How does an antibody grip a helical surface whose chemistry changes from one end to the other? This site on Cyanothece PCC 8801 NifK has a stretch rich in lysine and arginine, a cluster of aspartates and some nonpolar side chains among them. Covering a charged group strips away water, and a binder has to make up for that cost.

The target sequence is: MTIEEIQGKIRRLNSKAGQMKMDLHDLAEGLPTDFEQLMDVAAATYEIYRQLDELKQQLKTLEKAK

The starting antibody Fv is: VH: QVQLVQSGAEVKKPGASVKVSCKAFGYKMTFHYIHWVRQAPGQGLEWVGWIYIRSVKTNYAQKFQGRVTMTRDTSISTAYMELSRLRSDDTAVYYCARDNLLTGASDIWGQGTMVTVSS VL: DIQMTQSPSSVSASVGDRVTIACRASESVVNDLNWYQQRPGKAPQLLIYAATKLQSGVPSRFSGSGSGTDFTLTINSLQPEDFATYYCQQNNQSPLTFGGGTKLEIK

This is the structural model for those sequences.
Amino acid sequence: MTIEEIQGKIRRLNSKAGQMKMDLHDLAEGLPTDFEQLMDVAAATYEIYRQLDELKQQLKTLEKAK
Amino acid sequence: QVQLVQSGAEVKKPGASVKVSCKAFGYKMTFHYIHWVRQAPGQGLEWVGWIYIRSVKTNYAQKFQGRVTMTRDTSISTAYMELSRLRSDDTAVYYCARDNLLTGASDIWGQGTMVTVSS
Amino acid sequence: DIQMTQSPSSVSASVGDRVTIACRASESVVNDLNWYQQRPGKAPQLLIYAATKLQSGVPSRFSGSGSGTDFTLTINSLQPEDFATYYCQQNNQSPLTFGGGTKLEIK
């Protein structure tokens, strides 16, 4: 991936992360309502941040080599 | 066990509207997107738009902007797509599909609803 | 909008053959590329997500490769049930867009 590709994906994932943070927050505030979805929502939020962390490391490496 | 069941076939005149339903079984819709995708006879797949069930936020392909409305009723686990000012080239099978919460890909599809627009 | 171009538009093959189908995006979708199979008269079914990851329940004879703009679906040892139309689709950004499809027919 190029630097531009990584930066674009980070931007898009940050937008999804913002939505998932709000959803996780609201789910927690409304407990016990919808507690059955807690694990799924948390897992999806974790996965977004895991990808963001990986992409930010890739970007840092590529920017150093430039 | 997880499935989406759509409403039955519709025959409409040009200028009318159609509202297709998509009922979810075996999962809670709350934190999922529902996509609507259509397929004209003998043609490929065309994305119409999505609705995020929790927030009711929508995103529509430009060609449907102003004619399509996506809604839902979480009390009956049902999403809807309404297409107005129907034309003969709106004749297609309309599918609903759930995105997978982890992958974002459409992992469960409804059976499709044939909408025929005839003059 | 990101245009998705599939090639070939159709292919004839025999049971047991290895088939490859190409998909090209007009701009990078990174790995946000899915493959769907549609049998005649049926709804599409997800085969591959994130360019290379096999959906649960899909036979291992299906594989996906590529990233950025160029992607390939490979079917090893074609089976009778694999005669269908295959679509790539990007979910990197809205509007989500599909390739034109590749119809796989029995020779």
């Amino acid at each position: 991936m190029t630097i531009e590709e990584i930066q674009g994906k980070i931007r898009r994932l940050n937008s999804k992360a913002g939505q998932m943070k709000m959803d996780l927050h609201d789910l927690a505030e409304g407990l016990p309502t919808d507690f059955e979805q807690l694990m799924d929502v948390a897992a999806a939020t974790y996965e977004i941040y895991r990808q963001l962390d990986e992409l930010k490391q890739q970007l840092k490496t590529l920017e150093k080599a430039k | 066990q997880v499935q989406l069941v759509q409403s039955g076939a519709e025959v409409k005149k040009p200028g009318a509207s159609v509202k297709v339903s998509c009922k979810a079984f075996g999962y809670k819709m709350t934190f999922h997107y529902i996509h609507w995708v259509r397929q004209a006879p003998g043609q490929g797949l065309e994305w119409v738009g999505w609705i995020y069930i929790r927030s009711v936020k929508t995103n529509y392909a430009q060609k449907f902007q102003g004619r399509v409305t996506m809604t839902r009723d979480t009390s009956i686990s049902t999403a809807y797509m309404e297409l107005s000012r129907l034309r003969s080239d709106d004749t297609a099978v309309y599918y609903c599909a759930r995105d997978n919460l982890l992958t974002g890909a459409s992992d469960i599809w409804g059976q499709g609803t044939m909408v025929t627009v005839s003059s | 909008d990101i245009q998705m171009t599939q090639s070939p538009s159709s292919v004839s093959a025999s049971v047991g053959d290895r088939v490859t189908i190409a998909c090209r995006a007009s701009e990078s979708v990174v790995n946000d590329l899915n493959w769907y199979q549609q049998r005649p008269g049926k709804a599409p079914q997800l085969l591959i997500y994130a360019a290379t990851k096999l959906q649960s329940g899909v036979p291992s004879r299906f594989s996906g490769s590529g990233s950025g703009t160029d992607f390939t679906l490979t079917i090893n040892s074609l089976q009778p049930e694999d005669f269908a139309t295959y679509y790539c689709q990007q979910n990197n950004q809205s509007p989500l867009t599909f390739g034109g499809g590749t119809k796989l027919e029995i020779k």

Antibody residues are marked HC for heavy chain or LC for light chain, and unmarked residues belong to the target. Numbering runs sequentially along each chain. All structures and binding effects here are computed, not measured.

What does LC V30I do in the first light-chain loop? Predicted affinity stays about the same. Valine rests against Met1 and Lys9, and the larger isoleucine also reaches Glu5, but LC Asn92 loses a hydrogen bond to Arg12. Valine stays.

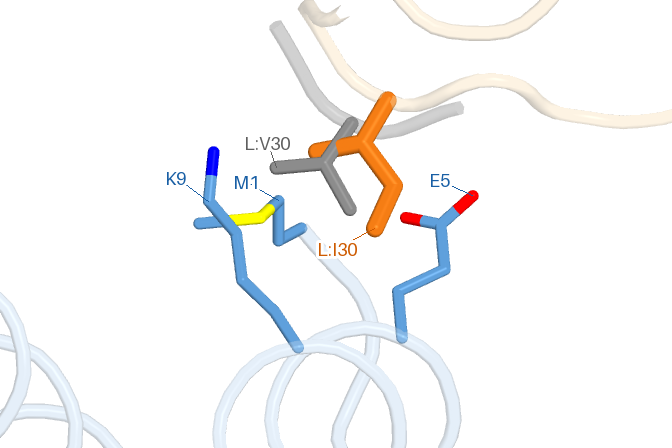
LC V30I beside Met1, Glu5 and Lys9, with the old side chain gray, the new one orange and target residues blue. These views use one predicted model apiece and draw its polar contacts as dashes; the discussion ignores those that don't recur across predictions.

How does a rigid ring fare there, with LC V30P? It ties with the starting design in silico and is set aside. Proline keeps the Met1 contact but gives up Lys9, and the same hydrogen bond to Arg12 disappears, suggesting that neither lost contact is critical.

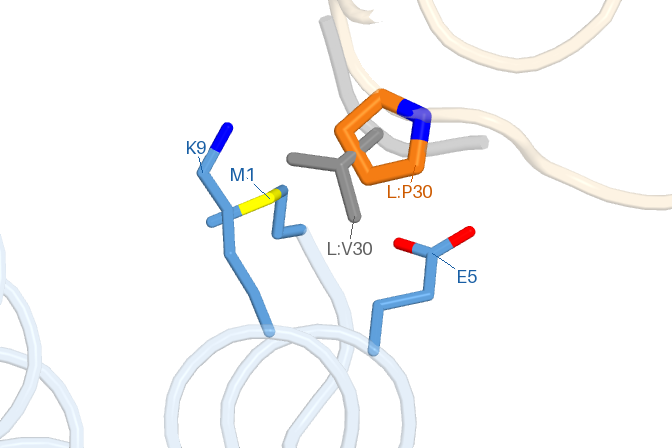
LC V30P with Met1, Glu5 and Lys9.

What happens at the acidic cluster with HC R54H? Predicted affinity increases, and the mutation is kept. Arginine, in the second heavy-chain loop, forms salt bridges with Asp23 and Asp26, whereas histidine lies against Asp26 and hydrogen-bonds to it. Elsewhere, HC Thr30 gains a hydrogen bond to Asp34 and HC Leu102 meets Glu47, while LC Val30 leaves Lys9. A compact polar ring may cost less to desolvate and hold still than a long, charged arginine.

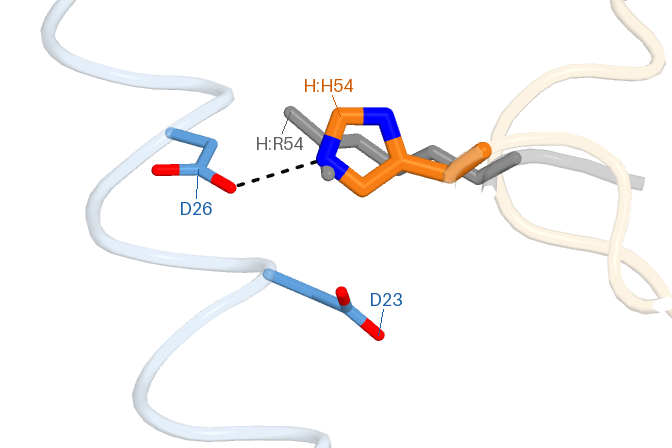
HC R54H with Asp23 and Asp26.

And HC Y52H, two positions away? It outperforms the best design so far by a wide margin in silico and is carried forward. Histidine retains tyrosine's contact with Gln19 and hydrogen bond to Asp23, without pressing against that aspartate. HC Lys57 replaces HC Tyr33 as a hydrogen-bond partner for Gln19, and LC Val30 regains Lys9, while HC Thr30 loses its bond to Asp34 and HC Leu101 its contact with Met20. The smaller ring plausibly lets the loop settle more comfortably.

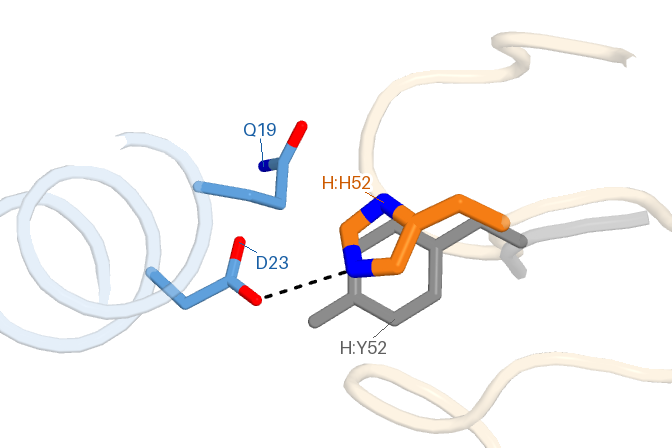
HC Y52H with Gln19 and Asp23.

Does HC L102K, a charge in the third heavy-chain loop, make a difference? Predicted affinity holds steady, so leucine remains. Leucine touches Ala43 and Glu47, while lysine lies along Ala43 and Ala44 and forms no salt bridge with the nearby glutamate.

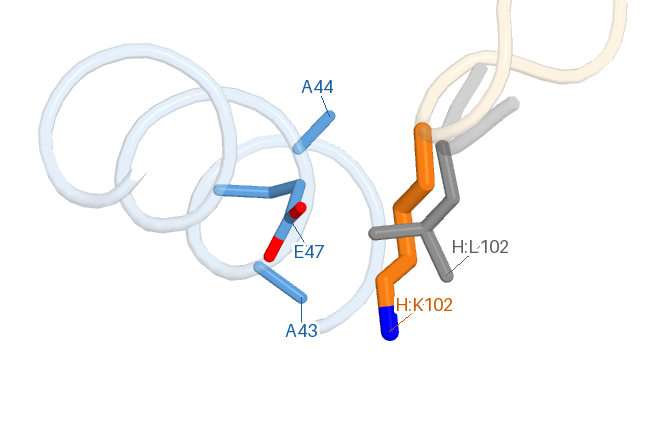
HC L102K with Ala43, Ala44 and Glu47.

What about HC F31L, in the first heavy-chain loop? Predicted affinity decreases sharply, and phenylalanine stays. Its ring spans Asp23, Leu27, Gln37 and Val41, a patch that leucine may be too small to cover. The variant yields no reliable model of the complex, so its contacts are unknown.

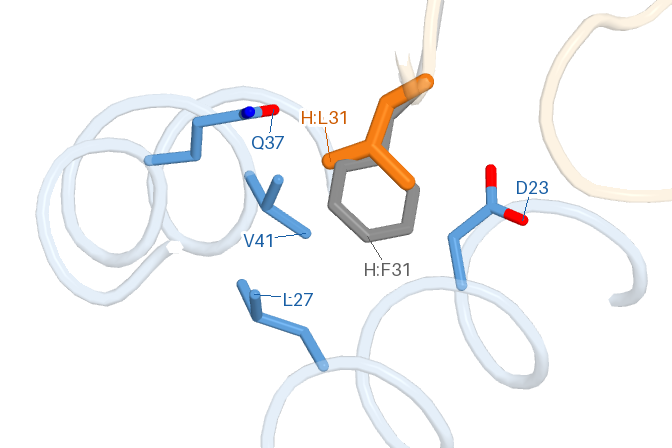
HC F31L with Asp23, Leu27, Gln37 and Val41.

How does HC S55D behave at the edge of the interface? It underperforms in silico and is dropped. Serine only grazes Gln19, while aspartate hydrogen-bonds to it. That bond may not repay the cost of bringing a carboxylate toward the target's acidic cluster.

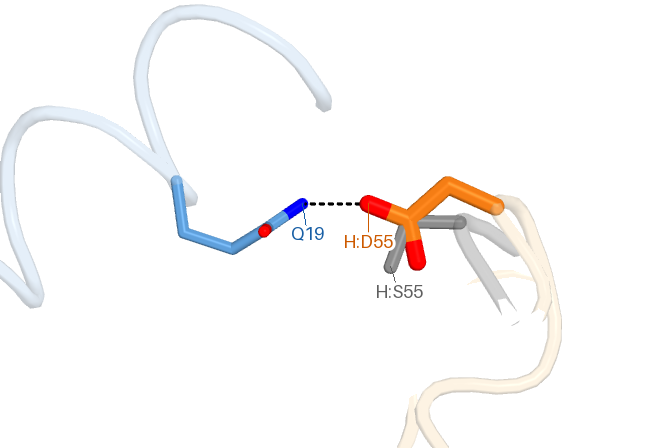
HC S55D with Gln19.

What comes of pairing HC S55T with LC D32K? Predicted affinity decreases steeply, and neither is kept. The antibody can no longer be placed with confidence. Threonine adds bulk near Gln19, and lysine puts a like charge where LC Asp32 had a salt bridge with Lys9. Repulsion is a reasonable suspect, but the pair does not separate the two effects.

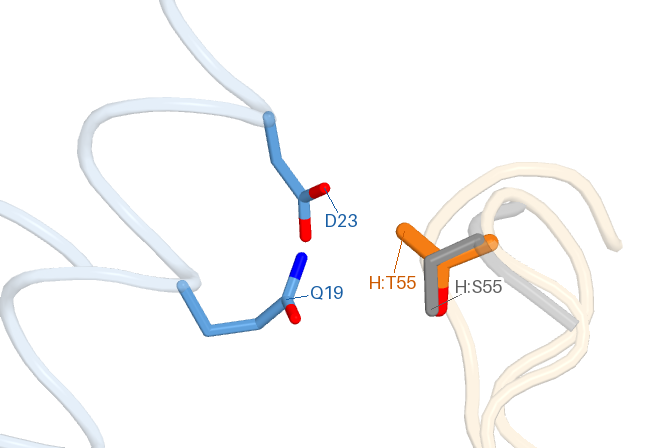
HC S55T with Gln19 and Asp23.

Does shortening a side chain with HC K28S matter? Predicted affinity is essentially unchanged, and lysine is retained. Serine gives up the salt bridge to Asp34 but stays against Gln37 and adds a hydrogen bond to it, perhaps an even trade.

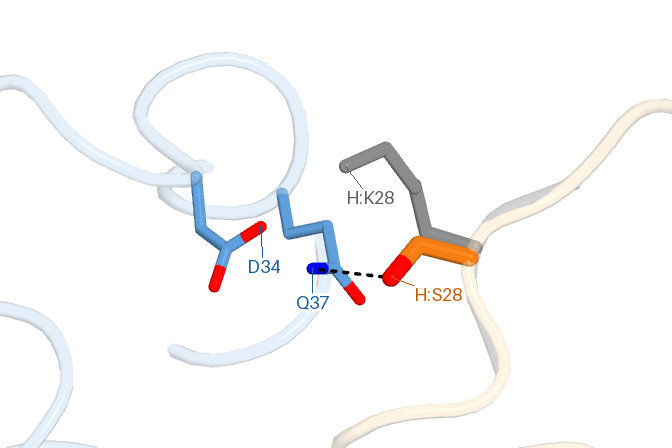
HC K28S with Asp34 and Gln37.

What does HC F31P do? It underperforms badly in silico and is discarded, with no trustworthy bound structure to inspect. Proline probably cannot reproduce the aromatic ring's reach across Asp23, Leu27, Gln37 and Val41, and it may also distort the loop.

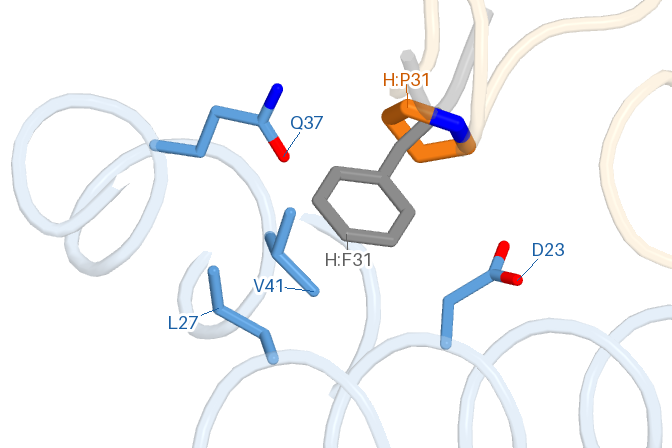
HC F31P with Asp23, Leu27, Gln37 and Val41.

How is a large aromatic received at LC V30Y? The variant is level with the best design so far in silico, so valine stays. Tyrosine keeps Met1 and Lys9 and extends to Leu55, but LC Asn31 loses its hydrogen bond to Lys9, possibly offsetting the extra contact.

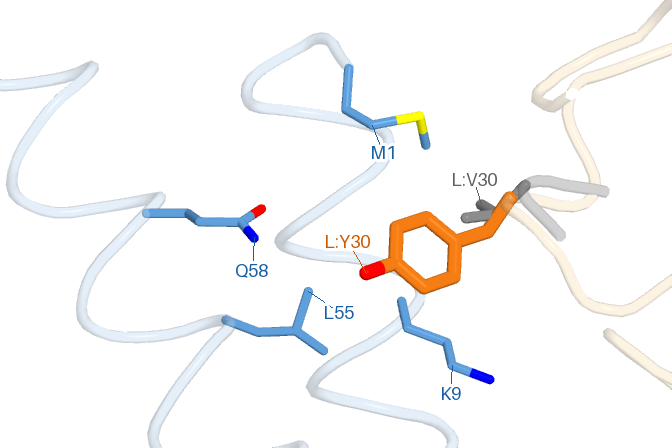
LC V30Y with Met1, Lys9, Leu55 and Gln58.

And an aromatic in the third light-chain loop, LC N92F? Predicted affinity increases, making this the best design so far. Asparagine hydrogen-bonds to Arg12 through both side chain and backbone. Phenylalanine preserves the backbone bond and settles onto Gly8, where the lack of a side chain likely leaves room for a ring against the helix. LC Asn91 also gains a backbone hydrogen bond to Arg12, while HC Leu102 loses Ala43.

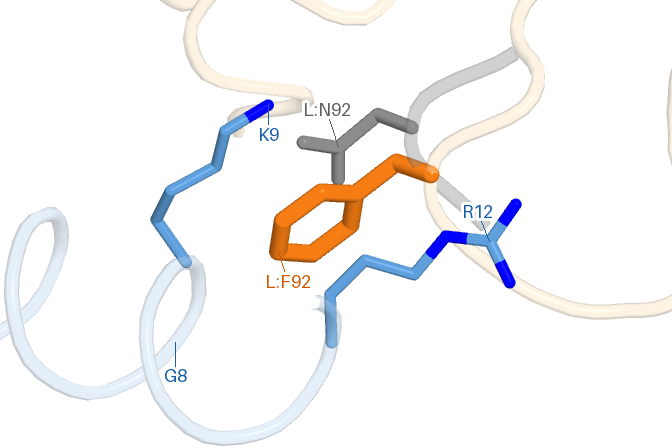
LC N92F with Gly8, Lys9 and Arg12.

What follows from lengthening two residues in the third heavy-chain loop, with HC D99E and HC G104Q? The pair outperforms the best design so far in silico, and both are kept. Aspartate had no stable target contact, but glutamate reaches Lys16 for a salt bridge. Glycine merely brushed Lys16, whereas glutamine lies against it and hydrogen-bonds to Arg12.

Around them, HC Tyr33 closes onto Lys16 and LC Asp32 onto Lys9 and Arg12, although LC Asn91 and LC Phe92 lose their backbone bonds to Arg12. Fuller engagement of the basic stretch may explain the gain, which cannot be assigned to either mutation alone.

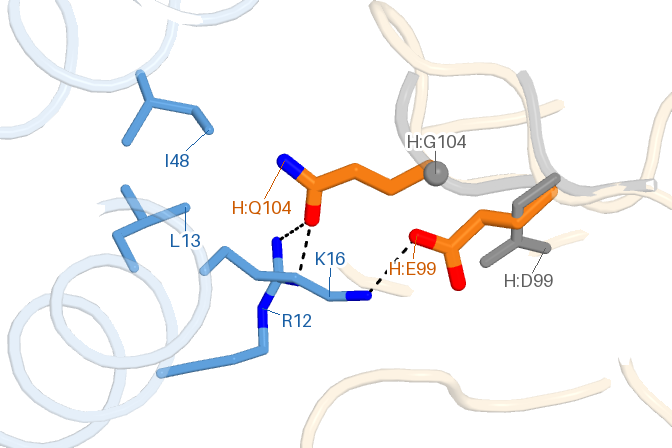
HC D99E and HC G104Q with Arg12, Leu13, Lys16 and Ile48.

What does an added hydroxyl do in HC F31Y? Predicted affinity is about the same, and phenylalanine remains. Tyrosine covers Asp23, Leu27, Gln37 and Val41 just as before, which suggests that the shared aromatic ring is what counts.

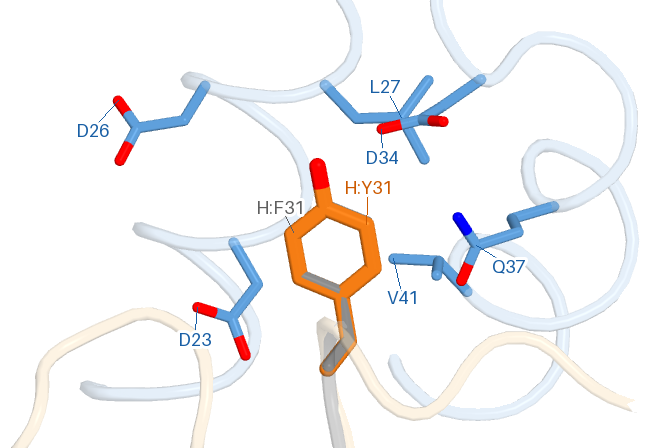
HC F31Y with Asp23, Leu27, Gln37, Val41 and their neighbors.

How do HC S55N and HC L101V fare together? They underperform in silico and are left behind. Asparagine turns a glancing contact with Gln19 into a hydrogen bond, and valine touches Met20 where leucine touched Asp40. HC Thr30 picks up Asp34 and LC Asn91 regains Arg12, but packing is lost between HC Tyr33 and Lys16, HC Leu102 and Glu47, and LC Asp32 and Lys9. These scattered changes point to no single cause.

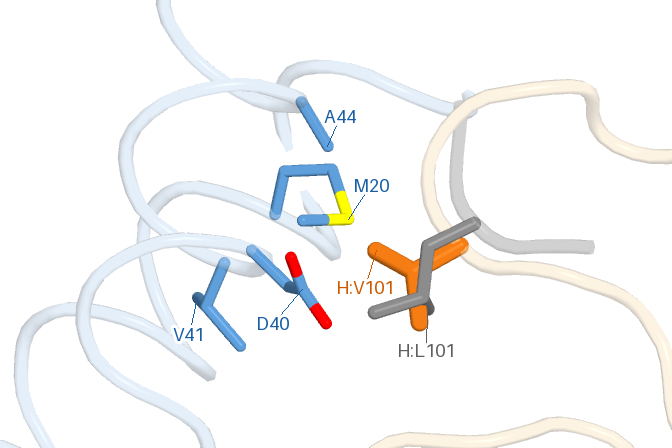
HC L101V with Met20, Asp40, Val41 and Ala44.

What if HC Y33D is combined with the reversion HC H54R? Predicted affinity decreases, so neither is adopted. Aspartate swaps tyrosine's packing against Lys16 for a salt bridge and hydrogen-bonds to Gln19. Arginine replaces histidine's hydrogen bond to Asp26 with salt bridges to Asp23 and Asp26. Burying these charges may cost more than pairing them returns, in line with the earlier result at HC position 54, though either mutation could be responsible.

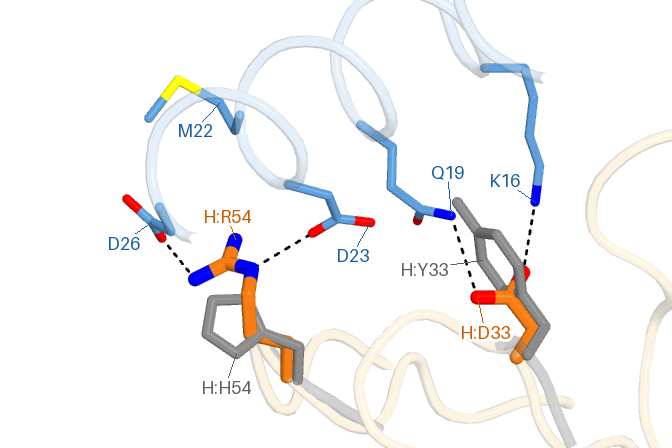
HC Y33D and HC H54R with Lys16, Gln19, Met22, Asp23 and Asp26.

Does HC K28S act differently in the current background? Again predicted affinity hardly moves, and lysine stays. Here lysine has no salt bridge to Asp34 to lose, and both side chains simply rest on Gln37.

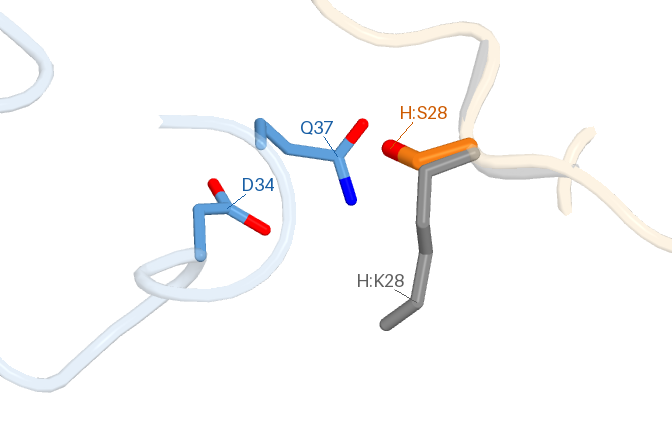
HC K28S with Asp34 and Gln37.

What is the effect of HC F31K together with HC H52L? The variant underperforms heavily in silico, gives no dependable binding geometry and is rejected. Lysine puts a charge where the aromatic ring covered Leu27 and Val41, and leucine cannot supply histidine's hydrogen bond to Asp23. Either change, or both, could account for the loss.

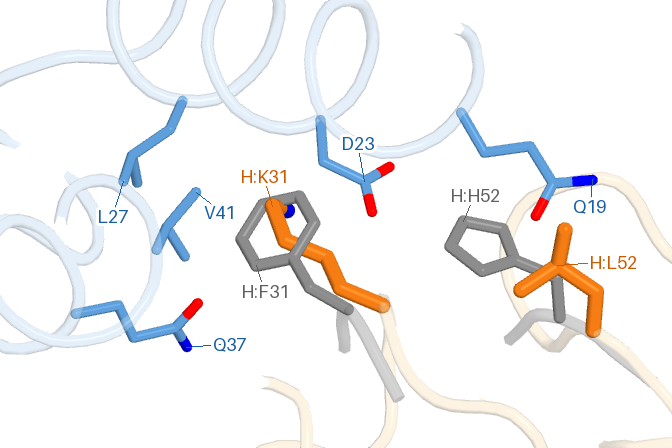
HC F31K and HC H52L with Gln19, Asp23, Leu27, Gln37 and Val41.

The best design overall carries HC Y52H, HC R54H, HC D99E, HC G104Q and LC N92F. It far outperforms the starting design in silico, and its interface is modelled with confidence.

Its sequence is: VH: QVQLVQSGAEVKKPGASVKVSCKAFGYKMTFHYIHWVRQAPGQGLEWVGWIHIHSVKTNYAQKFQGRVTMTRDTSISTAYMELSRLRSDDTAVYYCARENLLTQASDIWGQGTMVTVSS VL: DIQMTQSPSSVSASVGDRVTIACRASESVVNDLNWYQQRPGKAPQLLIYAATKLQSGVPSRFSGSGSGTDFTLTINSLQPEDFATYYCQQNFQSPLTFGGGTKLEIK

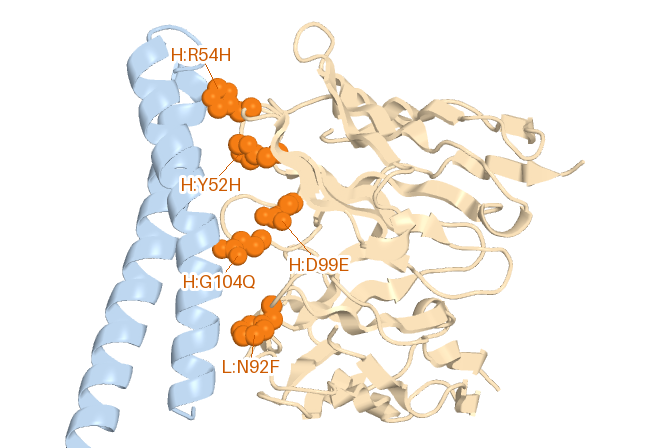
The whole final complex, with the target pale blue, the antibody pale orange and side chains that differ from the start as orange spheres.

For this target, the predictions favor an aromatic ring, phenylalanine or tyrosine, at HC position 31 over Leu27 and Val41, and phenylalanine at LC position 92 against Gly8 and Lys9. At the acidic cluster they prefer compact hydrogen-bonding rings, with HC His52 meeting Asp23 and HC His54 meeting Asp26. Along the basic stretch they favor acidic and polar partners with enough reach: LC Asp32 for Lys9 and Arg12, and HC Glu99 together with HC Gln104 for Lys16 and Arg12.

LC position 30 and HC positions 28 and 102 tolerate the replacements tried, while HC position 55 seems best left as serine. The predictions argue against removing the aromatic ring at HC position 31, probably against facing Lys9 with a positive charge, and against assuming that another salt bridge or hydrogen bond will pay for itself.